The target is the rod shape-determining protein RodA from Neisseriaceae.

Target sequence: MQFQEHSQTGGWEVETDGEGRLKINGRVFESAVCLAGGACRPAAERTPQDLSPASFEALPAEGARPEVVIVGTGAKQQFLHPRLNAALAAHGIGIEYMSTAAACRTLMMLQSEGREVWAWLWPSEKAV

Starting nanobody, numbered sequentially along the chain: EVQLVESGGGLVQAGGSLRLSCVASGITLSNNNMAWYRQPPGNERDWVATIMPGNIHYADSVKGRFTVSRDNAKNTLYLQMNSLEPEDTATYYCWDLDDNIWGQGTLVTVSS

Folding the sequences together gives this model.
Amino acid sequence: MQFQEHSQTGGWEVETDGEGRLKINGRVFESAVCLAGGACRPAAERTPQDLSPASFEALPAEGARPEVVIVGTGAKQQFLHPRLNAALAAHGIGIEYMSTAAACRTLMMLQSEGREVWAWLWPSEKAV
Amino acid sequence: EVQLVESGGGLVQAGGSLRLSCVASGITLSNNNMAWYRQPPGNERDWVATIMPGNIHYADSVKGRFTVSRDNAKNTLYLQMNSLEPEDTATYYCWDLDDNIWGQGTLVTVSS
Repeated sequence: MQFQEHSQTGGWEVETDGEGRLKINGRVFESAVCLAGGACRPAAERTPQDLSPASFEALPAEGARPEVVIVGTGAKQQFLHPRLNAALAAHGIGIEYMSTAAACRTLMMLQSEGREVWAWLWPSEKAV
Repeated sequence: EVQLVESGGGLVQAGGSLRLSCVASGITLSNNNMAWYRQPPGNERDWVATIMPGNIHYADSVKGRFTVSRDNAKNTLYLQMNSLEPEDTATYYCWDLDDNIWGQGTLVTVSS
């Protein structure tokens, strides 16, 4: 018996729907999501501005470290505090902020090329 | 209306260099997430490089030979291609990931 699709070996299939919700591997989410280490979890951070270095301390045990973290900040790109960028750069991790629609495209593109990429995605309607 | 127009393609000998340009109109490229793709004859589009405000990523096949950059004053994205090989023969496209807009492409032919 199969509870998941075997064709998911290449990474996450991610998009926004017409109402700004997240659709991840065919499943709809109305709240923010964290995609890290092959897991899809509810984001602990309520808004993109709540991201901090602590958000990344729950790394999987010695698994692949992300090359870059992609943050979808909702309907529009939001710029976050520069100190977070600096804290991650000290560990060799890039971070990029963009609209959630762009984040979905960017995440899937980088994953398809074998990059280890983590994402925090906020639904698009929440940006207003 | 939003447009991306690539140029700079042409015929070049193996080992040579070309610089491709992608000029945007109707949008401002600064802080946009942009990518270069290529489509070899008879094949699907392959990713080449992505430039984001703080990060640049390259396909392994072009790393060290190709450099992506942008000039915000000219609203232009560049792809500098060095040490070209016949396998680099393709139509090269720029893609605006933020607006989901593709250019028309420019053909690069690398002869041995």

All structures and effects on binding described here are a prediction model's estimates, and none has been measured.

The first step is N100W in the binder's CDR3, where the asparagine rests against R105 on a target helix. Predicted affinity falls sharply. The model cannot place the variant reliably, perhaps because the indole is too bulky for this site.

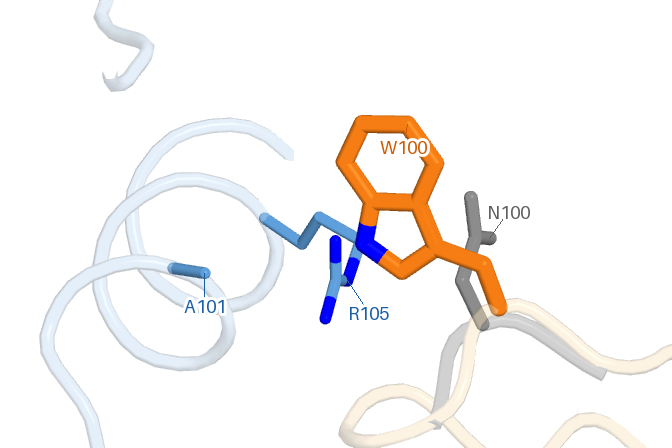
N100W overlaid on the parent's pose near target A101 and R105, with the old side chain gray, the new one orange and target residues blue. These views use one predicted model apiece and draw its polar contacts as dashes; a bond that most other predictions lack is treated as absent in the text.

The next swap, L97M, replaces a CDR3 leucine that contacts target R105 and M109 and forms a backbone hydrogen bond with R105. Here too, predicted affinity drops steeply. No dependable pose remains to explain why so conservative a change costs so much.

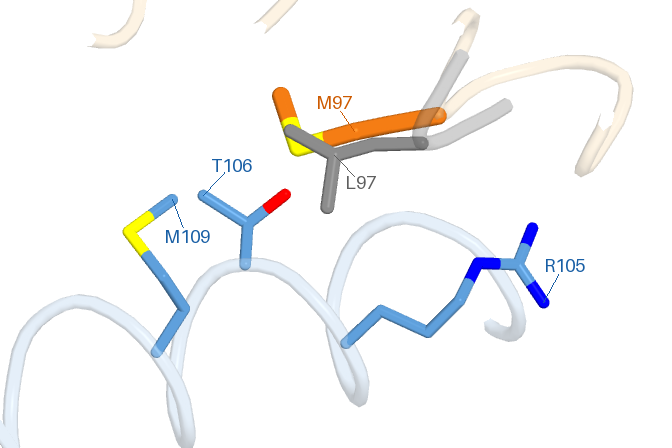
L97M beside target R105, T106 and M109.

In CDR2, P53V replaces a proline that only grazes target E96. Predicted affinity rises, and the variant becomes the parent sequence. Valine meets target F79 and makes a backbone hydrogen bond to E96, probably because it supplies both a nonpolar side chain and the amide hydrogen that proline lacks.

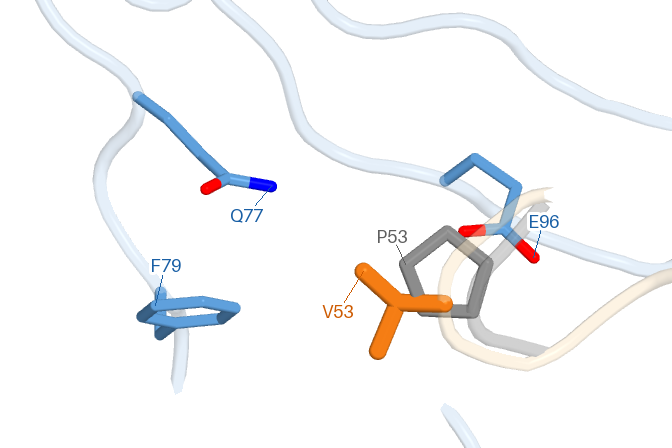
P53V with target Q77, F79 and E96.

H57N/L97F/N100Y alters the CDR2 histidine lying against target L110, together with the two CDR3 residues beside R105. The result is a large fall in predicted affinity. The binding mode becomes uncertain, and no single swap can be blamed.

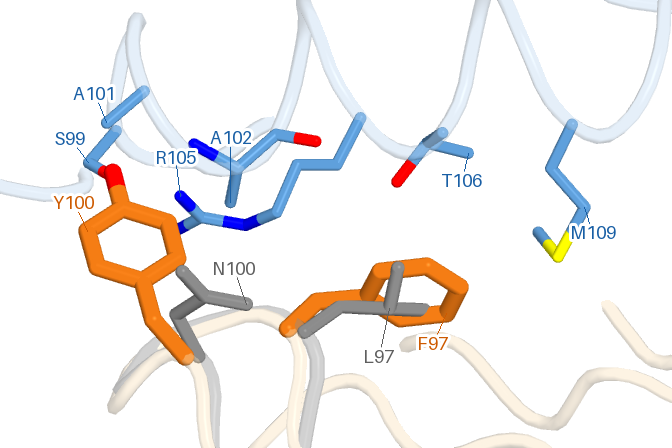
L97F and N100Y overlaid on the parent's pose near target A102, R105, T106 and M109.

G54Y/N55R changes two CDR2 residues that make backbone hydrogen bonds to target E96, with N55 adding a further hydrogen bond. Predicted affinity rises, so both swaps enter the parent sequence. The backbone bonds survive, while Y54 lies against target E96 and Y97, and R55 against G94. Fuller coverage of this strand plausibly outweighs the lost asparagine bond.

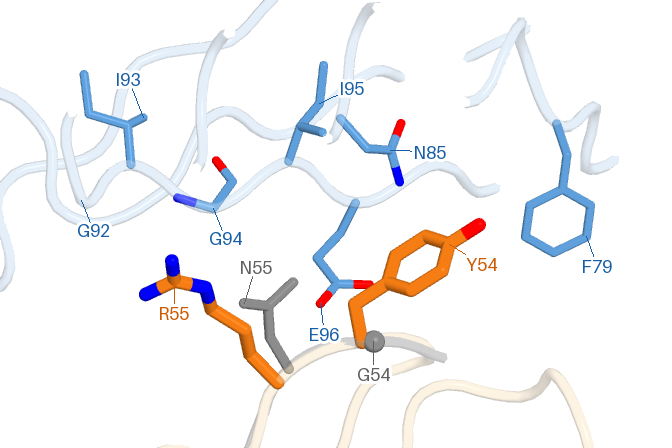
G54Y and N55R along target G94, I95 and E96.

H57F acts on a histidine that now only brushes target E67, V68 and R115. This step raises predicted affinity and is carried forward. Phenylalanine settles against all three and L110, and binder M52 gains contact with target T106 and L110. Better filling of a largely nonpolar patch seems to compensate for binder D60 losing its salt bridge, and W47 its contact, with target R115.

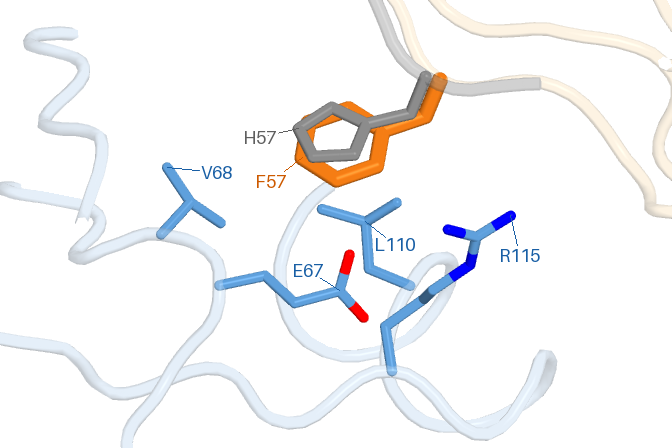
H57F among target E67, V68, L110 and R115.

N33D/L97G/D98W replaces a CDR1 asparagine touching target M98 and two CDR3 residues with backbone bonds to R105, L97 also meeting T106 and D98 meeting A102. Predicted affinity falls a long way. The complex is no longer well defined; new charge beside M98, loss of the leucine side chain or added bulk could each contribute.

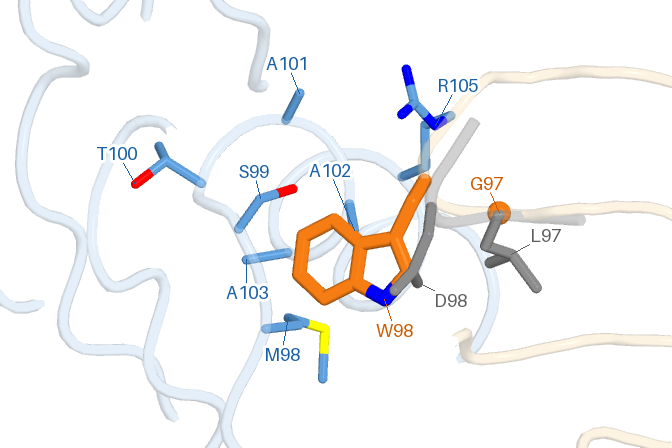
L97G and D98W overlaid on the parent's pose near target M98, A102 and R105.

Y54R exchanges the binder tyrosine that covers target E96 and Y97. Predicted affinity falls. Arginine keeps the backbone bond to E96 and adds a hydrogen bond to the backbone of target I95, while binder R55 gains one to that of E67. The ring's contacts vanish, however, suggesting that they are worth more than these polar gains.

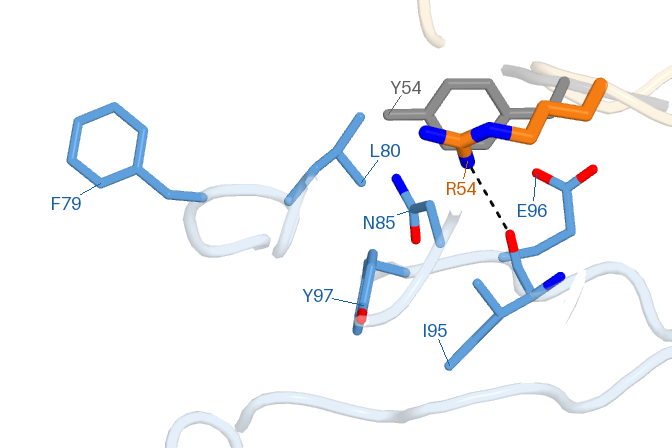
Y54R near target I95, E96 and Y97.

With N100R, the asparagine next to target R105 is swapped again. A steep decline in predicted affinity follows. The arginine still touches R105, but repulsion between the two positive charges is a likely cost. Binder L97 also loses its side-chain contacts with R105 and T106, M52 leaves L110, and D60 approaches the similarly charged target E113.

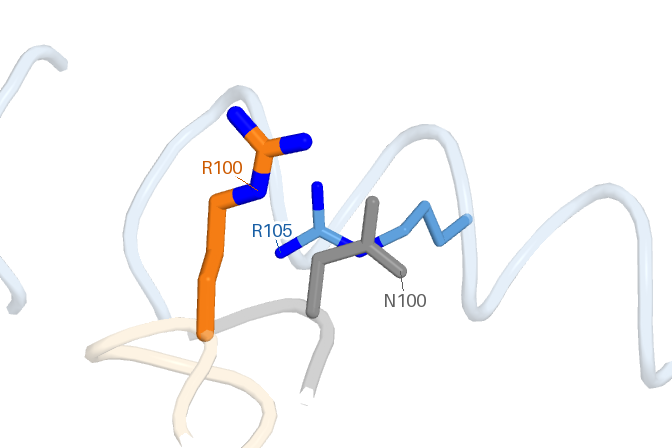
N100R next to target R105.

N31G/M52L pairs a swap in CDR1, where N31 has a backbone bond to target Q77 and touches F79, with one at the methionine contacting E96, T106 and L110. Predicted affinity is essentially unchanged, and the parent sequence stays. Glycine only skims Q77, leucine keeps E96 and T106 but not L110, and CDR3 loses contact with A102 and T106. These contacts may be dispensable, although the swaps could offset each other.

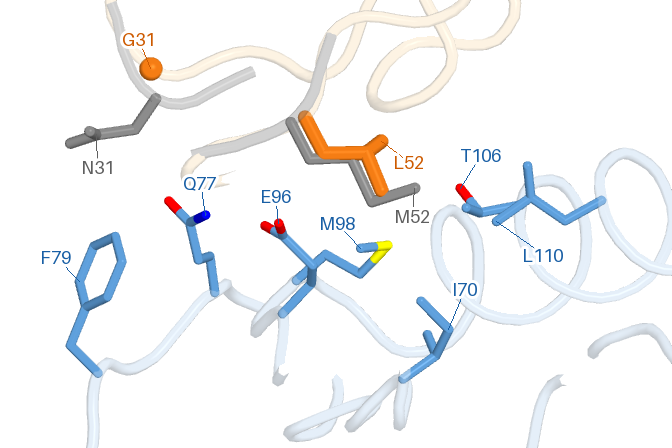
N31G and M52L with target Q77, F79, E96, T106 and L110.

Y54F removes the hydroxyl from the binder ring lying on target E96 and Y97. Predicted affinity holds steady, and tyrosine is retained. Phenylalanine makes the same contacts, which points to the ring as the useful part.

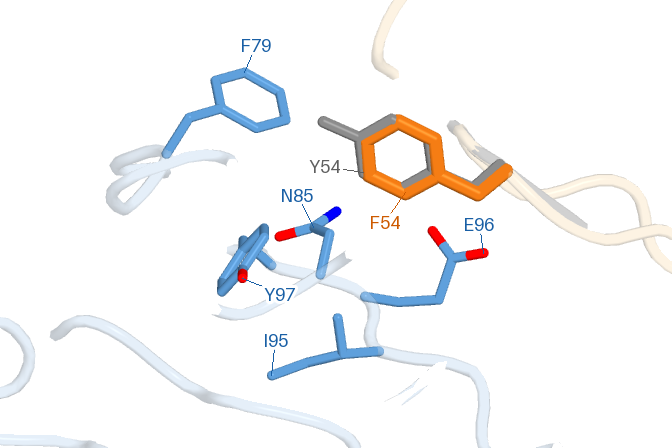
Y54F beside target E96 and Y97.

Y54F/R55K/L97F repeats that swap while changing the arginine against target G94 and the leucine against R105 and T106. This combination lowers predicted affinity. The backbone bonds persist, but K55 shifts to target V68, F97 lies on T106 and M109, and binder M52 loses T106 and L110. Since Y54F alone is neutral, the cost probably comes from one or both of the others.

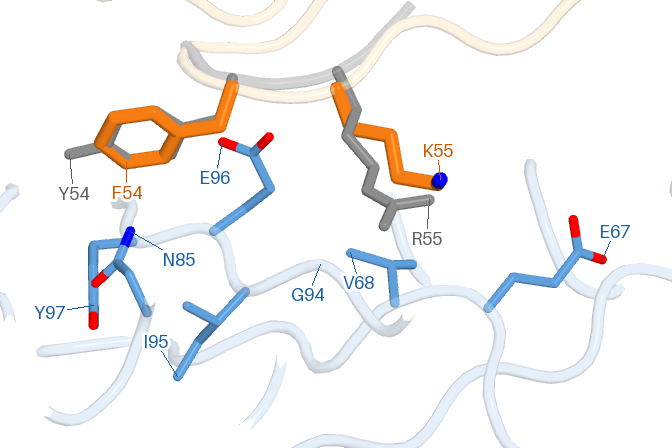
Y54F and R55K near target V68, G94, E96 and Y97.

N31L/M52Y revisits the asparagine at target Q77 and F79 and the methionine reaching E96, T106 and L110. Predicted affinity is much reduced. No trustworthy pose emerges; tyrosine may crowd the space between the target's strand and helix, but its effect is not isolated.

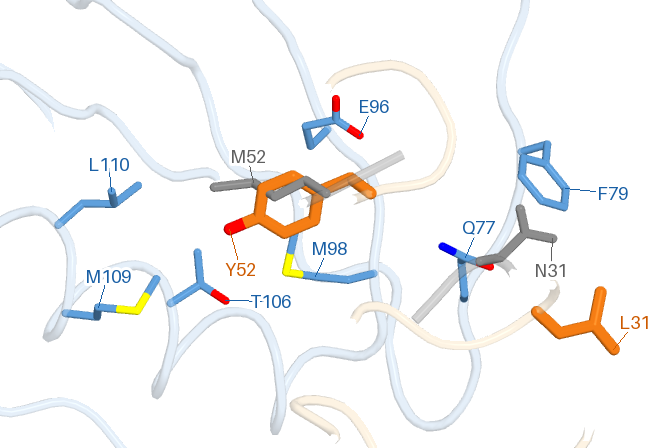
N31L and M52Y with target Q77, F79, E96, T106 and L110.

V53S/D98M/N100Q changes the valine at target F79 and E96, the aspartate at A102 and R105, and the asparagine at R105. Again predicted affinity falls heavily. The model finds no convincing placement. Serine offers F79 less nonpolar surface, though either CDR3 swap could be responsible.

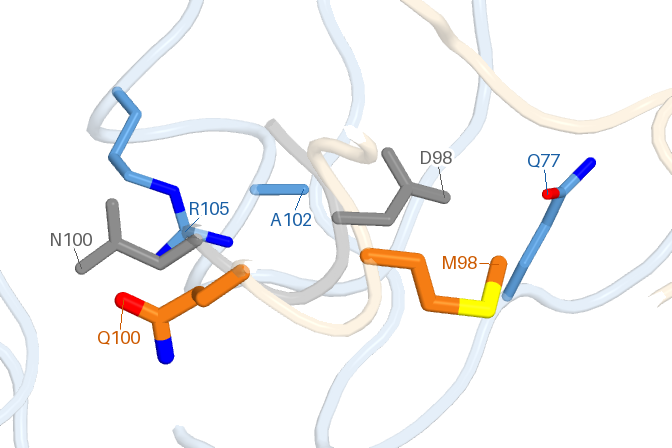
D98M and N100Q near target A102 and R105.

S30I/M52L/L97I combines a CDR1 position that has no stable target contact with the methionine at E96, T106 and L110 and the leucine at R105 and T106. Predicted affinity rises, and all three swaps join the parent sequence. I30 makes no lasting contact either, L52 gives up L110, and binder D98 leaves A102. I97 keeps the backbone bond to R105 and now meets A102 and M109. Its branched shape may suit this helix face, but the credit cannot be assigned to one swap.

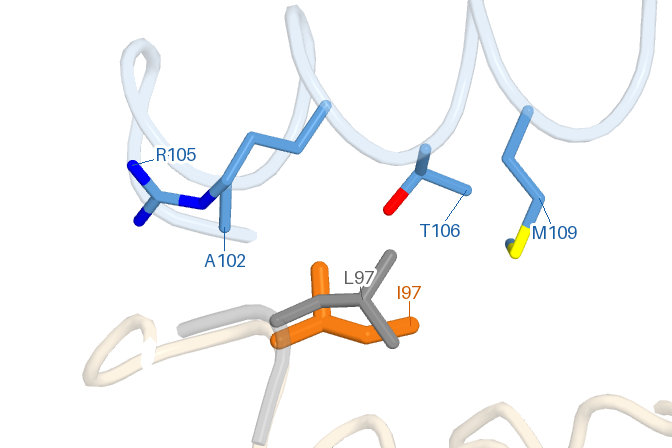
L97I against target A102, R105, T106 and M109.

N32I/V53P/I97L alters a CDR1 residue without steady contacts and reverts both the valine at target F79 and E96 and the isoleucine at A102 and M109. Predicted affinity declines. I32 does not engage the target, proline loses F79 and the E96 bond, and leucine contacts only R105. Binder R55 trades G94 for a bond to the E67 backbone, and F57 loses R115. Either reversion could explain the decline.

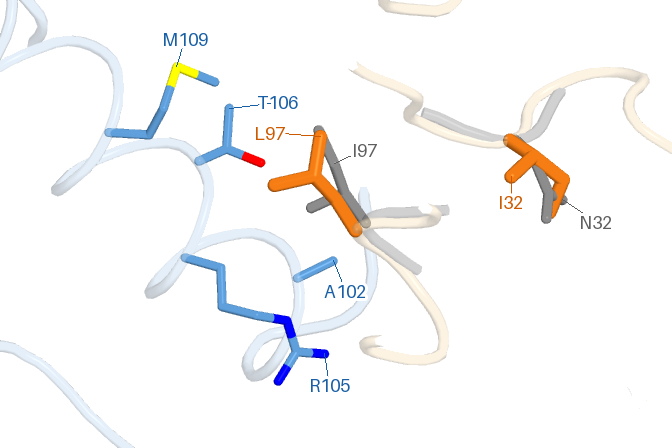
N32I and I97L, with target A102, R105, T106 and M109.

V53P alone replaces the valine that touches target F79 and bonds to E96. Predicted affinity falls here as well. Both interactions disappear, along with binder N31's contacts to Q77 and F79 and framework Y37's to M109. This supports the inference that position 53 needs a backbone donor, a nonpolar contact with F79, or both.

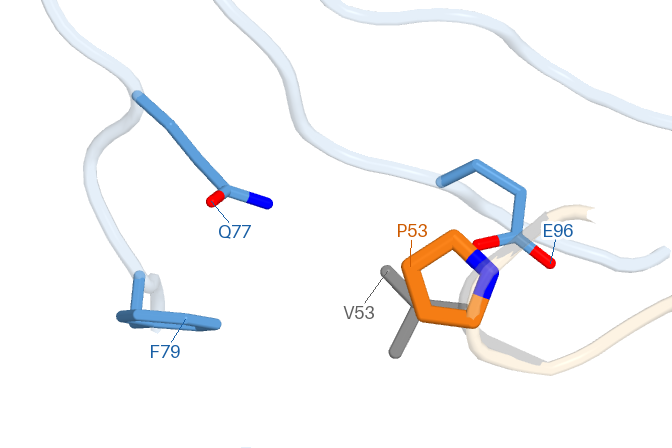
V53P near target Q77, F79 and E96.

L52V/R55P/Y58P changes the CDR2 leucine against target E96 and T106, and the residues with backbone bonds to E96 and R115, respectively. Predicted affinity plunges. The pose is unresolved, plausibly because prolines disrupt those bonds, though the shorter valine may also contribute.

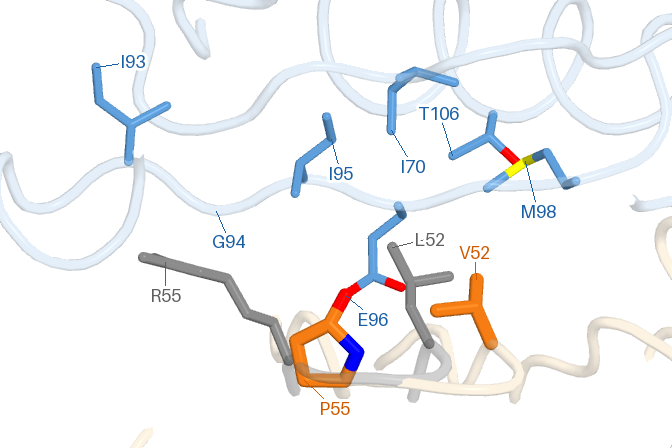
L52V and R55P near target G94, E96, M98 and T106.

The best design overall carries S30I/M52L/P53V/G54Y/N55R/H57F/L97I. Its predicted affinity is far above that of the start, and its interface is modelled with confidence.

Final sequence: EVQLVESGGGLVQAGGSLRLSCVASGITLINNNMAWYRQPPGNERDWVATILVYRIFYADSVKGRFTVSRDNAKNTLYLQMNSLEPEDTATYYCWDIDDNIWGQGTLVTVSS

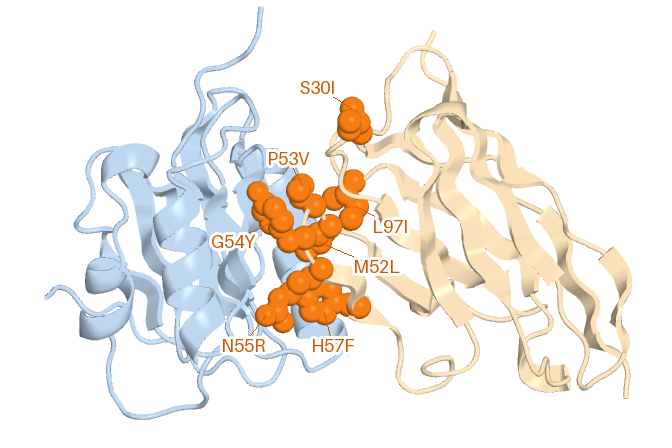
The final complex, with the target pale blue, the binder pale orange and side chains that differ from the start as orange spheres.

The predictions favor a binder that grips both the target strand around E96 and the neighboring helix. Along the strand, binder positions 53 to 55 supply backbone hydrogen bonds to E96, with valine at 53 reaching F79, an aromatic ring at 54 covering Y97, and arginine at 55 beside G94. Phenylalanine at 57 suits the patch formed by target V68 and L110, and leucine or methionine serves at 52. On the helix, binder Y37, W47, T50 and W95 surround M109, while a branched aliphatic residue at 97, isoleucine in the best design, joins D98 in making backbone bonds to R105. The predictions favor keeping asparagine at 100 and avoiding tryptophan or arginine there, as well as methionine at 97, arginine at 54 and proline where CDR2 bonds to the target through its backbone.